Our target was a bacterial protein containing the DUF3223 domain, and the binder was a helical miniprotein of 86 residues. The site was a patchwork of helix, strand and loop, mixing charged side chains with aromatic ones.

The target had this sequence: MPAKPVEIGSLSFARKGDANDFFRDMLYKYELGDKVTSKDAEILTHLMHMHPEATEKIGPGIESFSVRTADYGTRCFWVNRVDGTTEKFSFRACY

The binder started from this one: HLFSEERRRLERYVADLIRRQIREAVEDEDDEYYYRVVEYMERSDVVEHFARKVVNNEMTVISAAAMALDNIDAAIMAEDEEAALQ

In the starting model, the binder's third helix lay against a target loop carrying Asp71 and Tyr72. Its fourth helix ran from the target's Pro52 and Glu53, across the stretch from Lys88 to Ala93, to Arg24 and Tyr28. All the structures and outcomes here were computed, and none came from a laboratory measurement. Each candidate was compared with the parent sequence, meaning the best design up to that point.

The first candidate had alanine in place of Met67, in the binder's fourth helix, and predicted binding was much weaker. Methionine had rested against the target's Lys88, Phe89 and Ser90, whereas alanine only grazed Ser90. A lone methyl group was presumably too short to cover that surface.

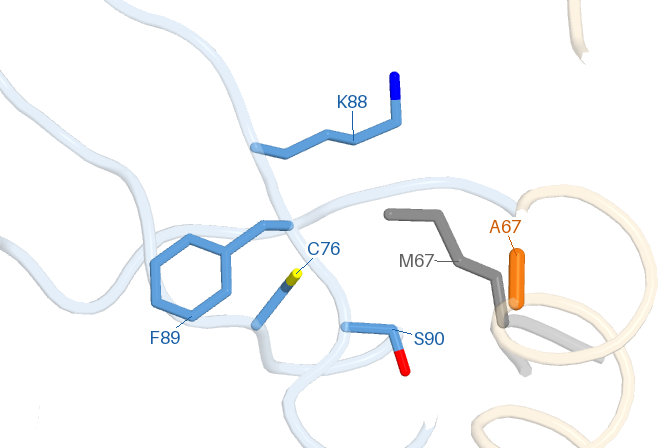
Alanine in place of Met67 near the target's Lys88, Phe89 and Ser90, with the old side chain gray, the new one orange and target residues blue. Each close-up shows one of several predicted models, with close polar atoms joined by dashes; the discussion ignores those that don't recur across predictions.

With lysine in place of Ser63, in the same helix, the modelled interaction got far weaker. Serine had made a hydrogen bond to the target's Glu53. Lysine beside a glutamate sounds attractive, but this variant could not be placed reliably on the target. Perhaps the position had room only for something small.

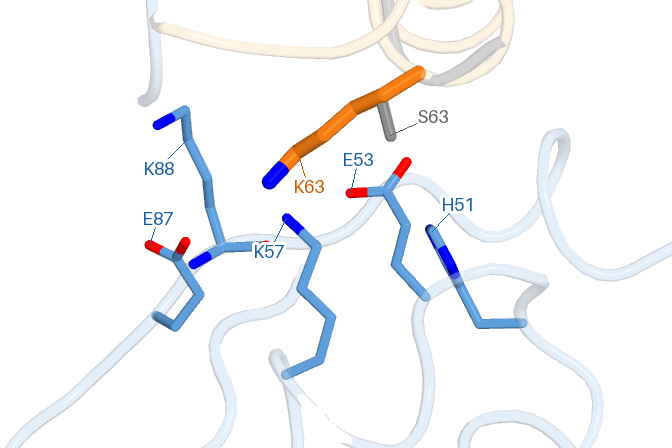
Lysine in place of Ser63, overlaid on the earlier design's pose, near the target's His51, Glu53 and Lys88.

Leucine in place of Ala74, further along that helix, was computed to be strongly unfavorable. Alanine had only skimmed the target's Tyr28, while leucine pressed against Arg24, Tyr28 and Thr74. The binder gained contacts with the target's Asp71 and Tyr72 too, although its Met67 lost touch with Phe89. The extra bulk may have shifted how the helix sat, at a cost the new contacts did not repay.

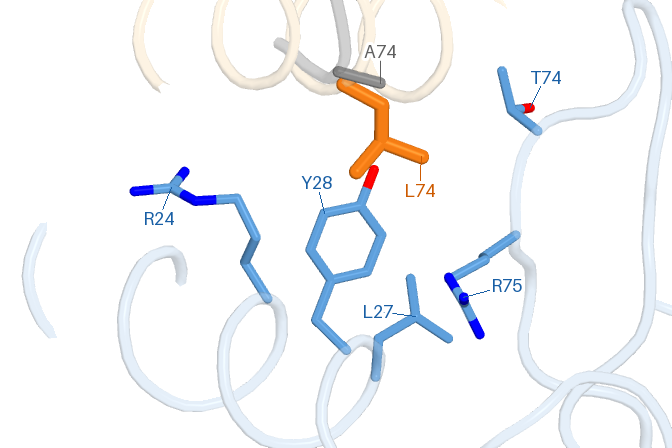
Leucine in place of Ala74, with the target's Arg24, Tyr28 and Thr74.

Next came isoleucine in place of the binder's Asp70, and predicted binding was far weaker. From the fourth helix, aspartate had formed a hydrogen bond with the target's Ser90 and a salt bridge with Arg92. A hydrocarbon side chain can supply neither, which may be why no dependable arrangement of the complex emerged.

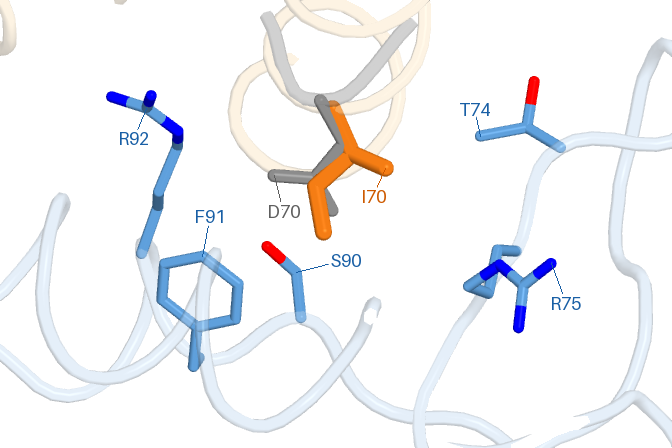
Isoleucine in place of Asp70, with the target's Ser90, Phe91 and Arg92.

In the binder's third helix, tryptophan in place of Asp45 left the modelled interaction about the same. The hydrogen bond from aspartate to the target's Tyr72 disappeared, and tryptophan found no lasting partner. That bond seemed to contribute little, and the parent sequence stayed as it was.

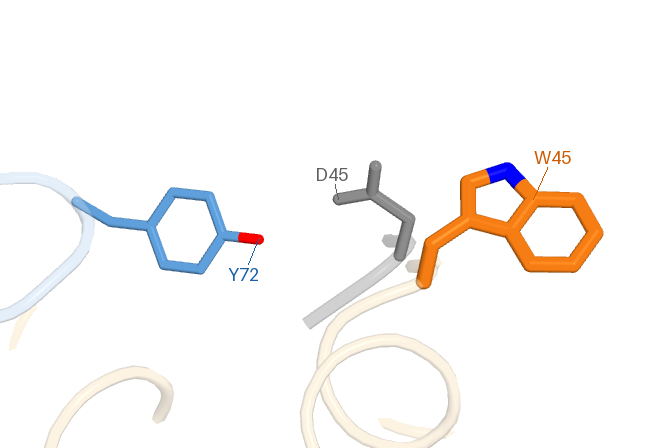
Tryptophan in place of Asp45, with the target's Tyr72.

Phenylalanine in place of the binder's Met67 made predicted binding stronger. The ring met the same target residues as methionine had, Lys88, Phe89 and Ser90, so the list of partners did not explain the gain. A broad, rigid ring may simply have fitted that surface more closely than a flexible chain. This candidate became the parent sequence.

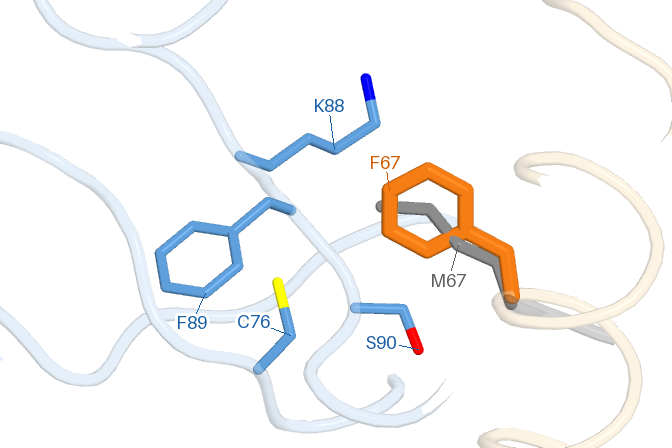
Phenylalanine in place of Met67, with the target's Cys76, Lys88, Phe89 and Ser90.

Serine in place of Phe50, in the third helix, was computed to be unfavorable. Phenylalanine had leaned on the target's Asp71, while serine made no consistent contact. The binder also lost the hydrogen bond from Asp45 to Tyr72 and the contact between Ala66 and Arg92, suggesting that the ring had helped steady a wider part of the interface.

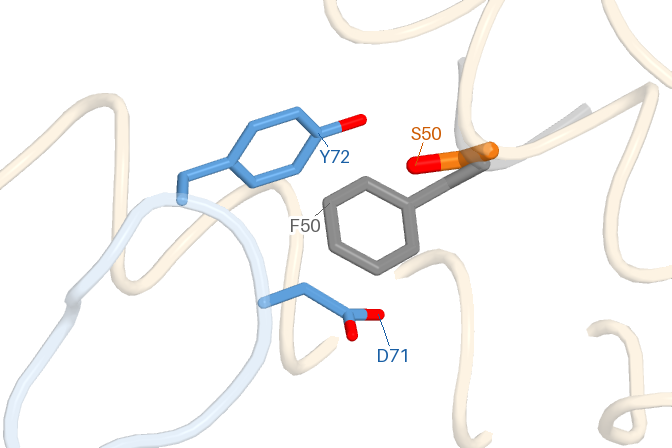
Serine in place of Phe50, with the target's Asp71 and Tyr72.

With isoleucine in place of the binder's new Phe67, the modelled interaction became much weaker. Where the ring had covered the target's Lys88, Phe89 and Ser90, there was now no trustworthy pose to inspect. Hydrophobicity alone was apparently not enough. Isoleucine branches close to the backbone and lacks the reach of either methionine or phenylalanine.

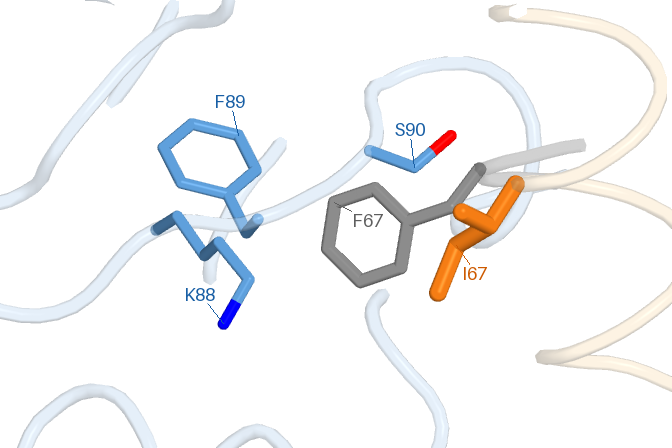
Isoleucine in place of Phe67, with the target's Lys88, Phe89 and Ser90.

Lysine in place of Arg43, in the binder's second helix, made no real difference to predicted binding. Neither side chain engaged the target consistently, and the positive charge was preserved, so there was little to disturb. The substitution was not kept.

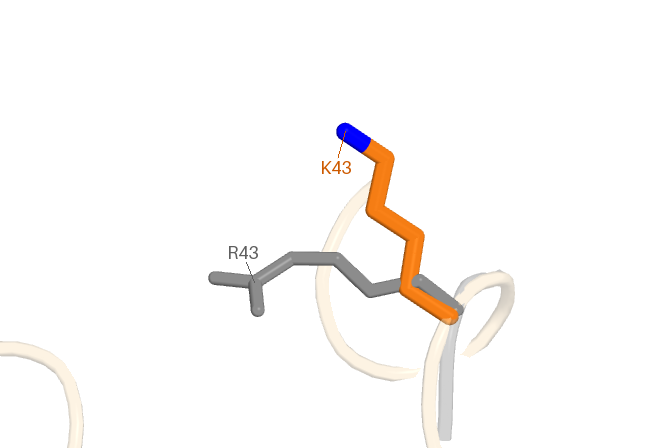
Lysine in place of Arg43, with no target residue close enough to be drawn.

Back in the fourth helix, glutamine in place of Asp73 weakened the modelled interaction. Aspartate had formed salt bridges with the target's Arg24 and Arg92, and had also nestled against Arg92. Glutamine, neutral and longer, only brushed those arginines. Either the lost charge or the added length could have been responsible.

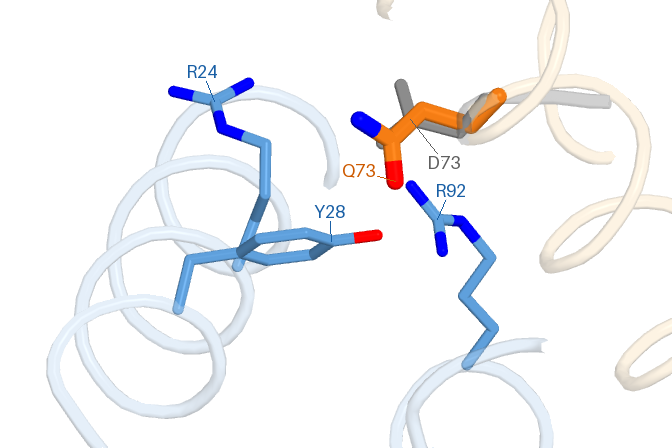
Glutamine in place of Asp73, with the target's Arg24, Tyr28 and Arg92.

Glutamate in place of the same Asp73 was computed to be unfavorable as well. It kept the salt bridges to the target's Arg24 and Arg92, but lost the snug fit against Arg92. Taken together, these candidates suggested that charge was not sufficient here, and that aspartate's shorter reach mattered.

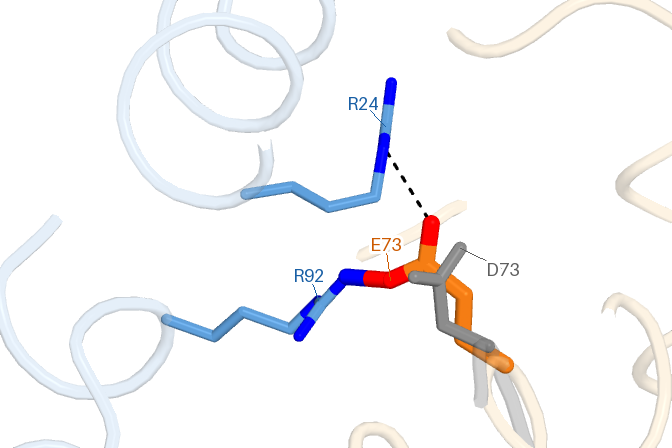
Glutamate in place of Asp73, with the target's Arg24 and Arg92.

When the binder had threonine in place of Phe67, predicted binding was much weaker. The ring's contacts with the target's Lys88, Phe89 and Ser90 shrank to a glancing touch on Ser90, just as with alanine. Short, branched and polar, threonine seemed poorly equipped to span that patch.

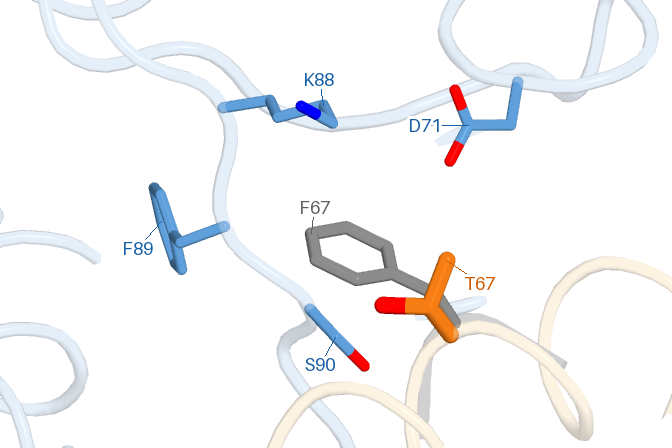
Threonine in place of Phe67, with the target's Lys88, Phe89 and Ser90.

Histidine in place of the binder's Asp70 left the modelled interaction far weaker. It did form hydrogen bonds, to the target's Arg92 and the backbone of Arg75. But the salt bridge and the bond to Ser90 were gone, as was the bond from the binder's Asp45 to Tyr72. With isoleucine also in mind, the likely reading was that this position needed a compact, negatively charged group.

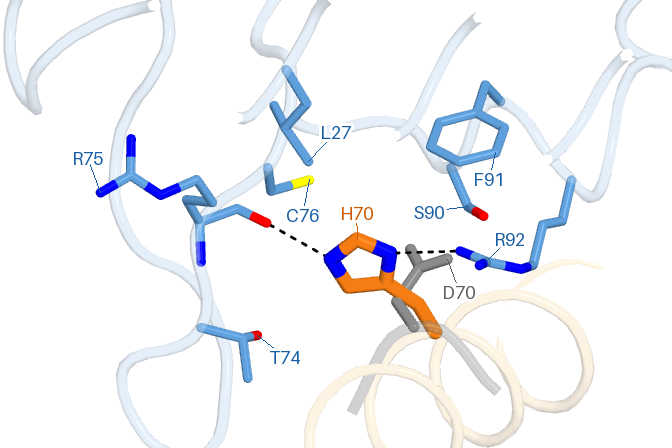
Histidine in place of Asp70, with the target's Arg75, Ser90 and Arg92.

For valine in place of Ile62, early in the fourth helix, predicted binding was essentially unchanged. Isoleucine had rested on the target's Pro52, and the smaller valine made only faint contact with Pro52 and Ala93. This contact appeared to carry little weight, and the parent sequence kept its isoleucine.

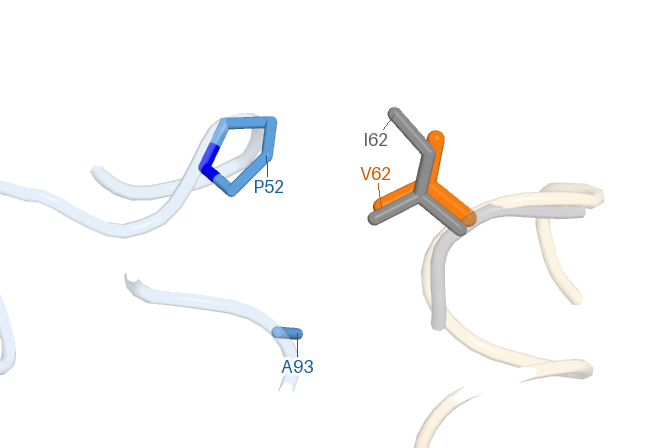
Valine in place of Ile62, with the target's Pro52 and Ala93.

Arginine in place of the binder's Phe50 was computed to be strongly unfavorable. The ring had lain against the target's Asp71, which might have seemed a natural partner for arginine, yet the variant's position on the target was left uncertain. As with serine, the loss of an aromatic ring was a plausible cause, and a complementary charge did not make up for it.

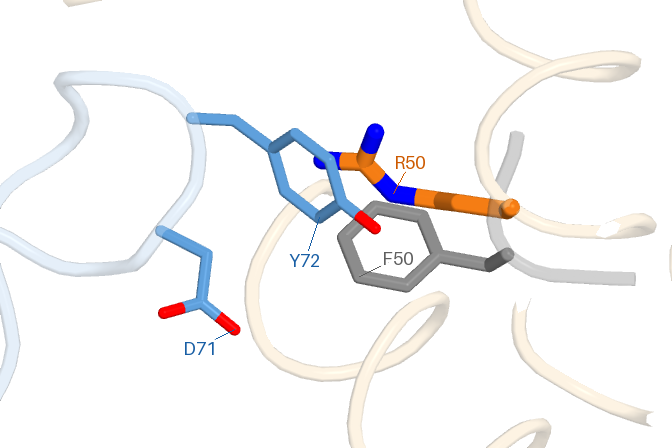
Arginine in place of Phe50, with the target's Asp71 and Tyr72.

One position earlier, with phenylalanine in place of His49, the modelled interaction got stronger. Histidine had contacted the target's Tyr72, and phenylalanine lay against both Tyr72 and Asp71. Elsewhere, the binder's Lys53 settled against Asp71, its Phe67 reached Cys76, and its Asn71 gained a hydrogen bond to the backbone of Tyr72. The larger, less polar ring may have seated the binder more closely on this loop. The substitution joined Phe67 in the parent sequence.

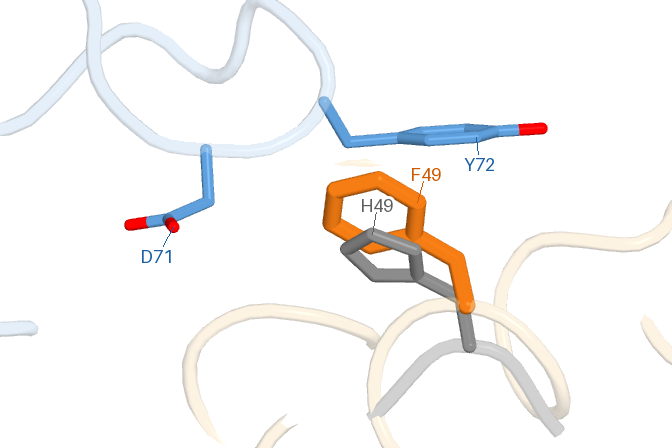
Phenylalanine in place of His49, with the target's Asp71 and Tyr72.

Valine in place of the binder's Ile62 came up again on this new parent sequence, and predicted binding held about level. By now isoleucine itself only skimmed the target's Pro52, and valine lightly touched Pro52 and Ala93. One marginal contact had been traded for another, and isoleucine stayed.

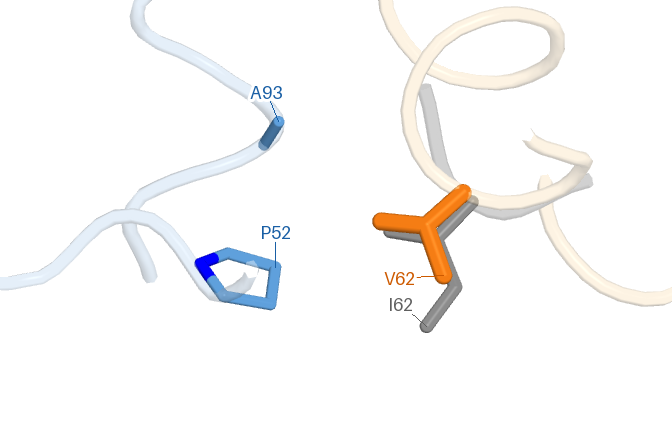
Valine in place of Ile62, with the target's Pro52 and Ala93.

The next candidate combined isoleucine in place of Val26 with tyrosine in place of Phe50, and the pair was computed to be favorable. Position 26, in the binder's first helix, had no persistent contact with the target before or after. At position 50, phenylalanine had by then been touching the target's Asp71 and Tyr72. Tyrosine gave up Asp71, stayed against Tyr72 and added a hydrogen bond to its backbone. The binder's Asn71 lost its own bond to that backbone but drew closer to Thr74, while its Phe67 reached the target's Ala70. A ring that could also donate a hydrogen bond was a tempting explanation, but neither substitution was tested alone, so the credit belonged to the pair. Both were kept.

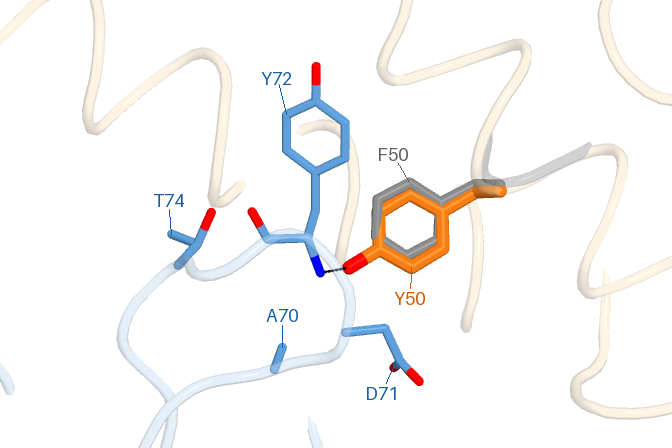
Tyrosine in place of Phe50, with the target's Ala70, Asp71, Tyr72 and Thr74.

That candidate was the best overall, carrying Ile26, Phe49, Tyr50 and Phe67. Its predicted binding was much stronger than that of the starting design, and its interface was modelled with confidence.

Its sequence was: HLFSEERRRLERYVADLIRRQIREAIEDEDDEYYYRVVEYMERSDVVEFYARKVVNNEMTVISAAAFALDNIDAAIMAEDEEAALQ

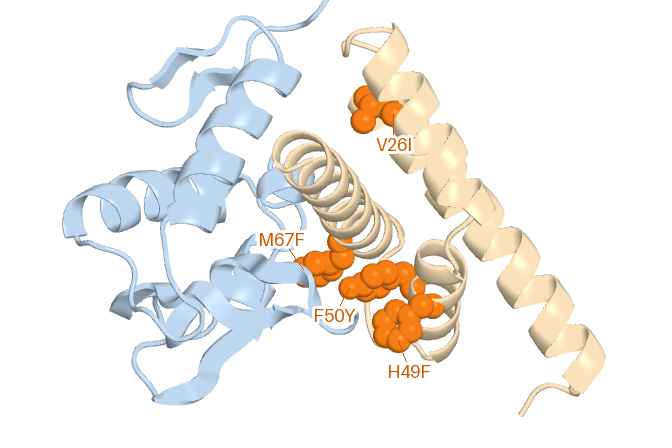
The final complex, with the target pale blue, the binder pale orange and the side chains that differ from the start shown as orange spheres.

So what did this target want from a binder? The predictions favored a long or aromatic hydrophobic side chain at binder position 67, over the target's Lys88, Phe89 and Ser90. Phenylalanine did best there, while short or branched residues fared very poorly. They also favored aromatic rings against the target's Asp71 and Tyr72 loop: phenylalanine at binder position 49, and at 50 either phenylalanine or, alongside Ile26, tyrosine.

Around the target's arginines, the predictions favored aspartate, at binder position 70 for Arg92 and Ser90, and at 73 for Arg24 and Arg92. Small residues were preferred at the other sensitive spots, serine at 63 facing the target's Glu53 and alanine at 74 near Tyr28, though each faced only one alternative. Positions 43, 45 and 62 tolerated the substitutions tried without any predicted gain.

The things to avoid, on this computed evidence, were adding bulk at 63 or 74, giving up the rings at 50 and 67, and replacing the aspartates at 70 and 73, where even glutamate at 73 fell short. Long, positively charged side chains beside the target's Glu53 and Asp71, at binder positions 63 and 50, were strongly disfavored, so an opposite charge nearby was a poor guide unless the side chain also suited the space.